Scientist: The target is a DUF2750 domain-containing protein: MSQSGSQAAAFFRDVRQGSVVWLVRDDNGSPTHLSADGTRSLPFWSTSPRAQRAAKIWGDGLRVESMPLDTWLDRVLPDAARDGLMIGINWSGARLVGWSFTPNEVLNRLSAAHTMP

The starting nanobody is: EVQLVESGGGLVQPGGSLRLSCAASGFYFDLQWMSWVRQAPGKGLEWVATISDTGKNKYYVDSVKGRFTISRDNAKKSLYLQMNSLRAEDTAVYYCARHPMGSVDYSDVDSFSHRGQGTLVTVSS

The predicted pose of the binder on its target:
């Protein structure tokens, strides 16, 4: 089992408990990763310490910010879907790599924990 | 649905000033770079100014540097353009434009995802 997979699983548990999503930004906004197939991922973290570690690894004046989970779900994920952007979750390690999901996949995974009667 | 509504255009004499506003809705304004673009009569779109999502970085086409100031108010979801020392060549329809999330290609008018209906600025004696 990869460390990236464990960090992604922790994301979904942590954001439900904390009701907050974390990101890193500088004056130009959030760093992204452009994959070889041309898709771009915007990363988020489930806890402040995870975001702080990522900001330290990337360096260069990045600061940690947060938003309510409801705002992220209702506004940011739909915007990302509209713009063809993937969602990176809990990226970690010296190269800051990890899983990326479509915004709809993220929504589905968060909705699945609401066990539908 | 993304909506961008420009206002504040009008007729002004050379050397005058105008302040344009853009009210944004239907997207998370605070994470998105915003631009002003303009279209003079019979011409294509010209990039005018861009502001980063935080409001801290601002970029201008050379012809307006020192005369125009872009700004934003993230709490009000609004974008502004203060235009001073207006010249006849500033006559155009001005559009508020939204960049796709994660984009930093600020001066490419073909890269914007949305723009409004525009507000007409006429600089004439």
């Amino acid at each position: 089992m990869s460390q990236s997979g464990s960090q992604a699983a922790a994301f979904f548990r942590d954001v439900r408990q904390g009701s907050v999503v974390w990101l890193v930004r500088d004056d130009n906004g959030s760093p992204t990763h452009l994959s070889a197939d041309g898709t771009r991922s915007l990363p988020f973290w489930s806890t402040s310490p995870r975001a702080q570690r990522a900001a330290k690894i990337w360096g260069d004046g990045l600061r940690v910010e947060s938003m309510p989970l409801d705002t992220w779900l209702d506004r940011v994920l739909p915007d990302a879907a509209r713009d063809g952007l993937m969602i990176g979750i809990n990226w970690s390690g010296a190269r800051l790599v990890g899983w990326s999901f479509t915004p709809n996949e993220v929504l589905n995974r968060l909705s699945a924990a609401h066990t539908m009667p | 649905e993304v909506q961008l509504v420009e206002s504040g255009g009008g007729l002004v004499q050379p050397g005058g000033s105008l302040r344009l506003s853009c009210a944004a809705s239907g997207f998370y304004f605070d994470l998105q770079w915003m631009s002003w673009v303009r279209q003079a009569p019979g011409k294509g779109l010209e990039w005018v100014a861009t502001i980063s999502d935080t409001g801290k970085n601002k970029y201008y086409v050379d012809s307006v540097k020192g005369r125009f100031t872009i700004s934003r108010d993230n709490a009000k979801k609004s974008l502004y353009l203060q235009m001073n020392s207006l010249r006849a060549e500033d006559t155009a329809v001005y559009y508020c434009a939204r960049h796709p999330m994660g984009s930093v290609d600020y001066s490419d008018v073909d890269s914007f995802s949305h723009r409004g209906q525009g507000t007409l600025v006429t600089v004439s004696s």

How does it sit?

Colleague: All structures and binding effects here come from computation, not measurement. Numbering runs sequentially along each chain, without an antibody scheme.

In the binder's CDR1, Y28 rests against the target's helical T71, R75 and V76, and L31 against target R25 and V76. Binder W33 and CDR2 meet the target's D27–N28 loop. In CDR3, M101 lies against target D79, A80 and D83, and R98 forms a salt bridge with D83.

Scientist: Is binding lost with F27W, L31N and S52T?

Colleague: Yes, predicted binding declines sharply. Originally, binder F27 grazes target D79 and R82, L31 covers R25 and V76, and S52 hydrogen-bonds to the D27 backbone. The variant cannot be placed reliably. Polar asparagine may suit leucine's site poorly, but no mutation can be singled out.

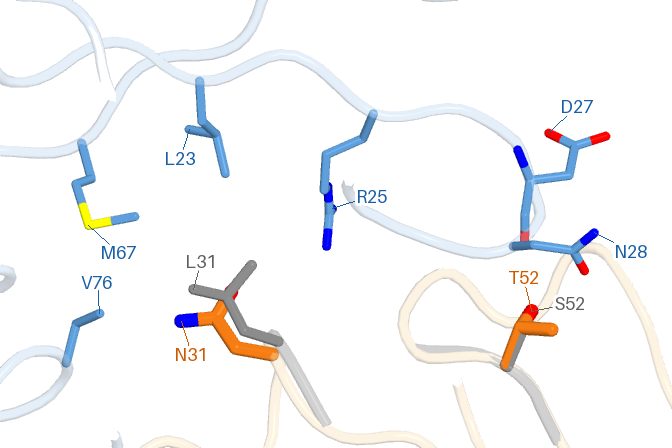
L31N and S52T laid onto the earlier pose near target R25, D27 and V76, with old side chains gray, new ones orange and target residues blue. Dashes in these pictures mark polar contacts in a single prediction; the description keeps to bonds found in a majority of the models.

Scientist: Good or bad for binding: D30E, L31F and M101L?

Colleague: Good, by prediction, and this becomes the baseline. Binder F31 adds target L23 and M67 to leucine's contacts, while binder L101 adds L42 and L85. Position 30 loses its backbone hydrogen bond to target R25, and binder K56 gains a salt bridge with D27. Broader hydrophobic contact plausibly explains the gain.

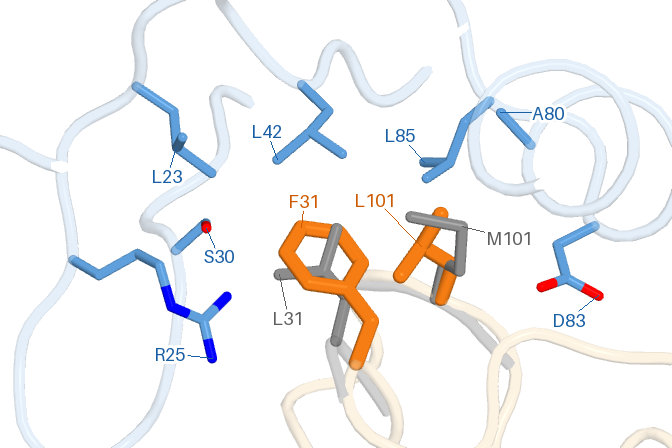
M101L and L31F near target L23, R25, L42 and L85.

Scientist: Is this binder improved by the reversal L101M?

Colleague: It appears not; predicted binding hardly changes, so L101 stays. Methionine gives up target L42 but keeps the other contacts. Either hydrophobic side chain seems adequate, which suggests the preceding gain comes mainly from the CDR1 mutations.

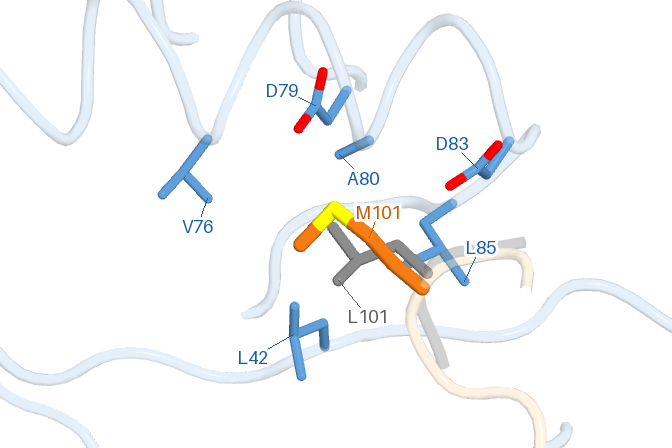
L101M near target L42, A80, D83 and L85.

Scientist: Is the variant with G26L, Y28F and P100S a better binder than the baseline?

Colleague: No, it's predicted to be poorer. Binder position 26 still grazes target R82, F28 keeps tyrosine's contacts, and S100 rests on target D83 as proline does. The contacts don't explain the decline, though replacing glycine and proline could alter the loops' preferred shapes.

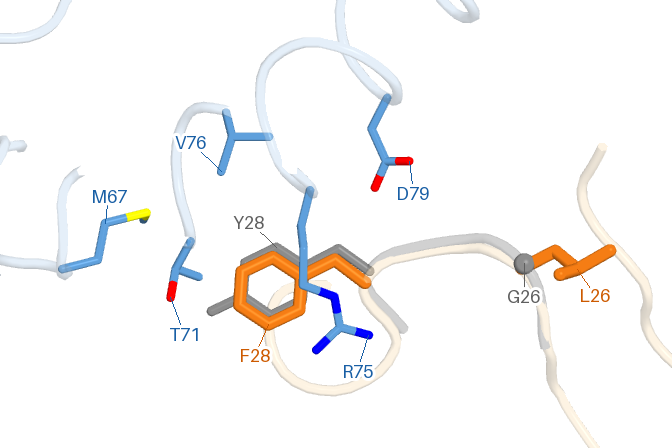
Y28F and G26L with target T71, R75, V76 and D79.

Scientist: Is binding lost with W33L?

Colleague: No, the prediction is a gain, and L33 joins the baseline. Leucine still touches target N28, without tryptophan's hydrogen bond to its backbone. Binder E30 gains a salt bridge with target R75, and F31 a backbone hydrogen bond to R25. In CDR2, S52 trades its hydrogen bond for packing against target D27, while K56 loses its salt bridge and N57 its hydrogen bond to N28. The smaller side chain may let CDR1 settle more favorably.

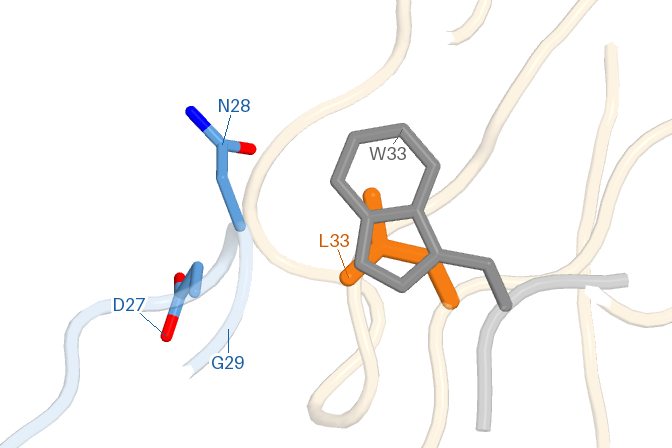
W33L beside target D27, N28 and G29.

Scientist: Good or bad for binding: Y28L?

Colleague: Bad, with a large predicted loss. Leucine keeps target R75 and the backbone hydrogen bond to D79, but no longer reaches T71 or V76. Binder E30 loses its salt bridge, although binder F27 gains a backbone hydrogen bond to R75. Tyrosine's broad ring probably spans this helical surface in a way leucine cannot.

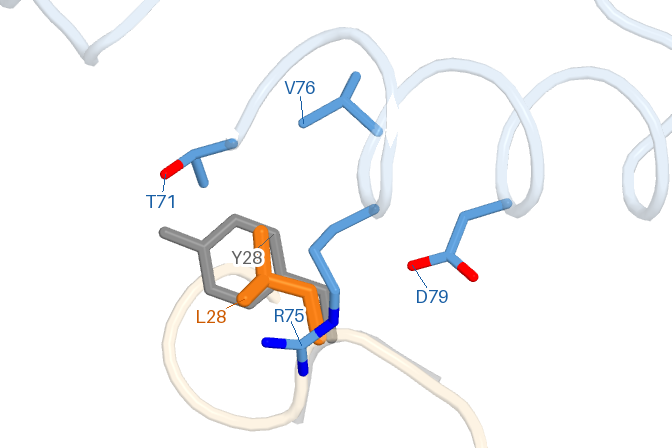
Y28L against target T71, R75, V76 and D79.

Scientist: Is this binder improved by D110N?

Colleague: It appears not; computed binding is about the same, and D110 stays. Neither side chain at this CDR3 position has a lasting contact with the target, which is probably why removing the charge matters little.

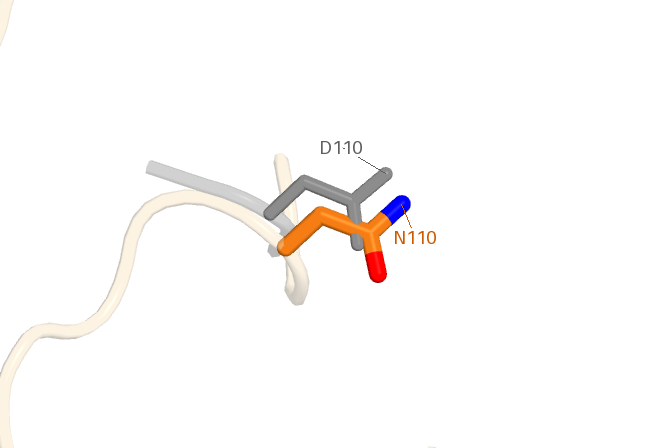
D110N, with no target residue near enough to draw.

Scientist: Does the variant with F31V and R98Q bind better than the baseline?

Colleague: No, it's predicted to be far poorer, with no dependable placement. In the baseline, F31 lies against target L23, R25, M67 and V76, and R98 pairs with target D83, despite the like-charged R82 nearby. Valine is much smaller and glutamine is uncharged, so either mutation, or both, could be responsible.

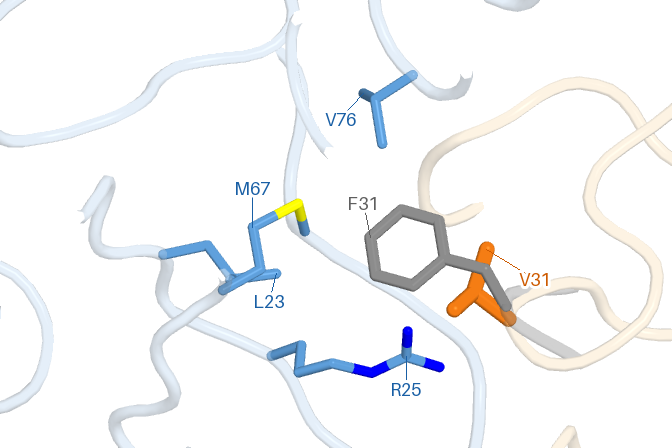
F31V with target L23, R25, M67 and V76.

Scientist: Is binding lost with L101D?

Colleague: Yes, modelled binding falls steeply, and the pose becomes uncertain. Leucine nestles against target L42, D79 and A80, with a backbone hydrogen bond to D83. Aspartate would bring negative charge into a partly hydrophobic site flanked by acidic residues. That likely explains why it fares so differently from leucine and methionine.

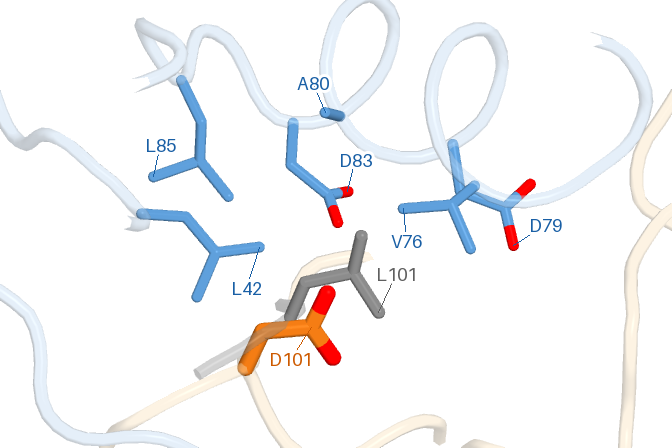
L101D laid onto the earlier pose near target L42, D79, A80 and D83.

Scientist: Good or bad for binding: G26W with G102N?

Colleague: Bad, according to the prediction. Binder W26 keeps glycine's backbone hydrogen bond to target R82. Where G102 only brushes the target, N102 presses against its T32 and R40, while binder S52 loses its packing on D27. Added bulk or reduced backbone freedom at either glycine might outweigh the new contacts.

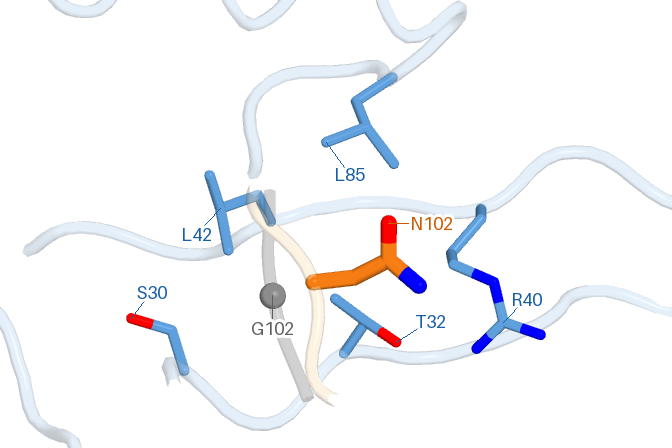
G102N near target S30, T32, R40 and L42.

Scientist: Is this binder improved by Q32S and V109L?

Colleague: It appears not; predicted binding holds level, and the baseline stands. Binder Q32 only skims target D79, and serine lets that go. Position 109 has no consistent contact either way, so both look peripheral. Binder F31's backbone hydrogen bond to R25 disappears without evident cost.

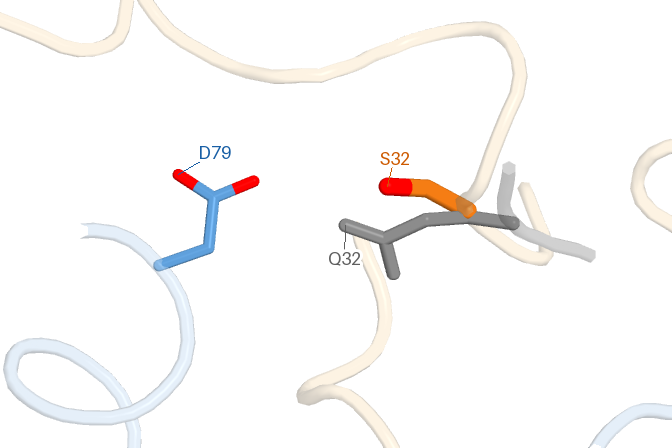
Q32S near target D79.

Scientist: Is the G26A, E30D and L33I variant a better binder than the baseline?

Colleague: No, it's expected to be a poorer one. Binder A26 loses the backbone hydrogen bond to target R82, D30 loses the salt bridge with R75, and I33 touches target N28 as leucine does. Aspartate may be too short to reach that arginine, but its share of the loss isn't isolated.

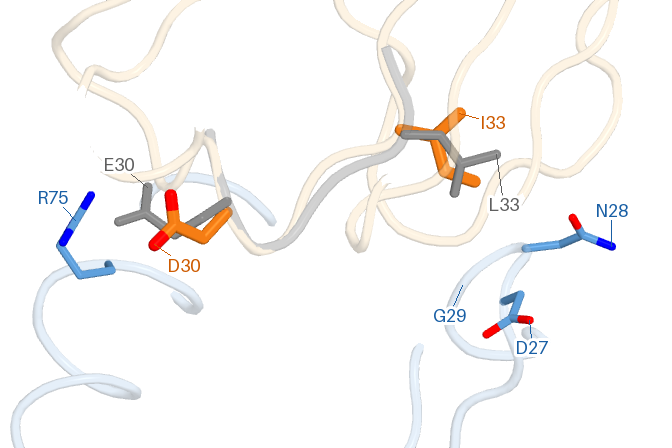
L33I and E30D with target D27, N28 and R75.

Scientist: Is binding lost with S103L?

Colleague: No, it's predicted to be preserved, and the baseline keeps S103. Leucine retains the backbone pairing with target S30, and swaps serine's side-chain hydrogen bond for packing along target N28 through P31. Binder F31 loses its backbone hydrogen bond to R25. These changes may roughly cancel.

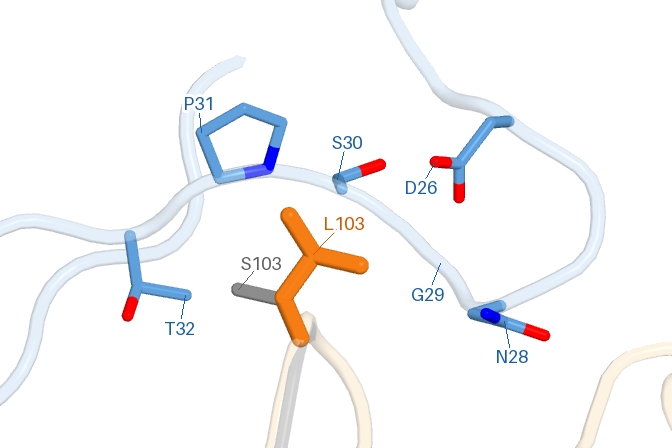
S103L along target N28, G29, S30 and P31.

Scientist: Good or bad for binding: Q32S with D53S?

Colleague: Good, the prediction says, and both enter the baseline. Binder D53 has a salt bridge with target R25 but sits near the negatively charged D27. Serine hydrogen-bonds to both, and also engages D27's backbone. Binder S52 and T54 gain hydrogen bonds to D27, while F31 loses its bond to R25 and S103 its bonds to S30. S32 again has no lasting contact. Since Q32S makes little difference alongside V109L, relief of charge repulsion by D53S is the likelier cause.

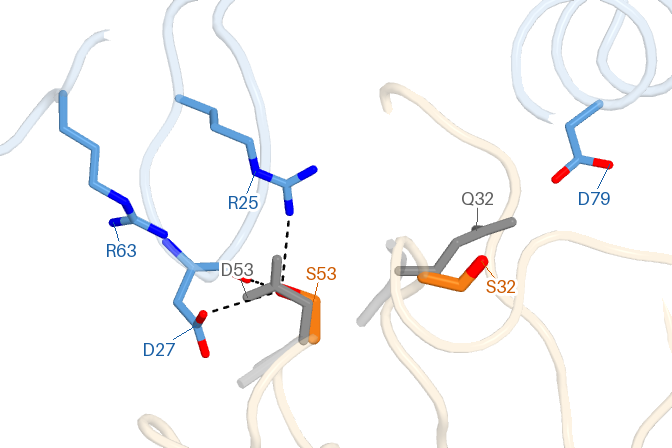
D53S and Q32S with target R25, D27 and D79.

Scientist: Is this binder improved by S52R?

Colleague: It appears not; predicted binding worsens greatly. Serine touches and hydrogen-bonds to target D27. Arginine bonds to the backbone there and also engages N28, but binder S53 loses its hydrogen bonds to D27. The long side chain seems to disrupt its neighbor's close fit.

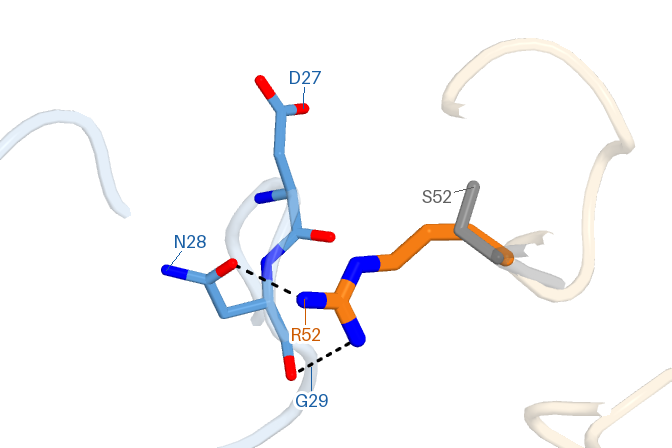
S52R beside target D27, N28 and G29.

Scientist: Which design comes out best overall?

Colleague: The one carrying D30E, L31F, Q32S, W33L, D53S and M101L. It has a confidently modelled interface and is predicted to bind far better than the start.

Its sequence is: EVQLVESGGGLVQPGGSLRLSCAASGFYFEFSLMSWVRQAPGKGLEWVATISSTGKNKYYVDSVKGRFTISRDNAKKSLYLQMNSLRAEDTAVYYCARHPLGSVDYSDVDSFSHRGQGTLVTVSS

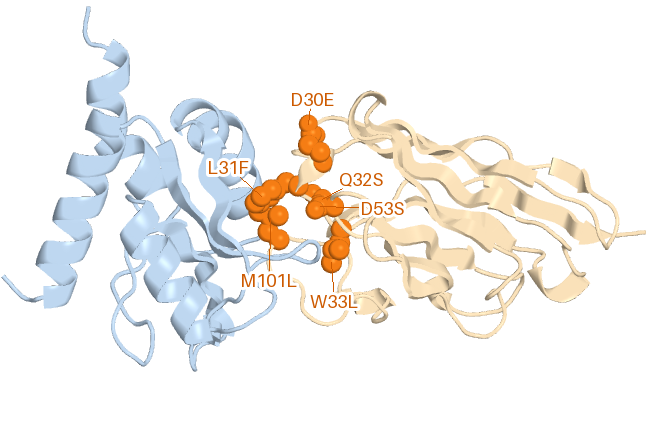
The whole final complex, target pale blue and binder pale orange, with side chains that differ from the start as orange spheres.

Scientist: What does this target want from a binder?

Colleague: The predictions favor aromatic side chains in CDR1: Y28 across the target's T71, R75 and V76, and probably F31 against its L23, R25 and M67. At binder position 101, leucine or methionine suits the patch around target A80 and L85. Binder E30 and R98 offer complementary charges to target R75 and D83, though neither is tested alone.

Around the target's D27–N28 loop, they favor leucine over tryptophan at binder position 33, and small, neutral hydrogen-bonding side chains at 52 and probably 53. They argue against aspartate at 101, leucine at 28 and arginine at 52 and, less certainly, against replacing G26, which changes only alongside other mutations.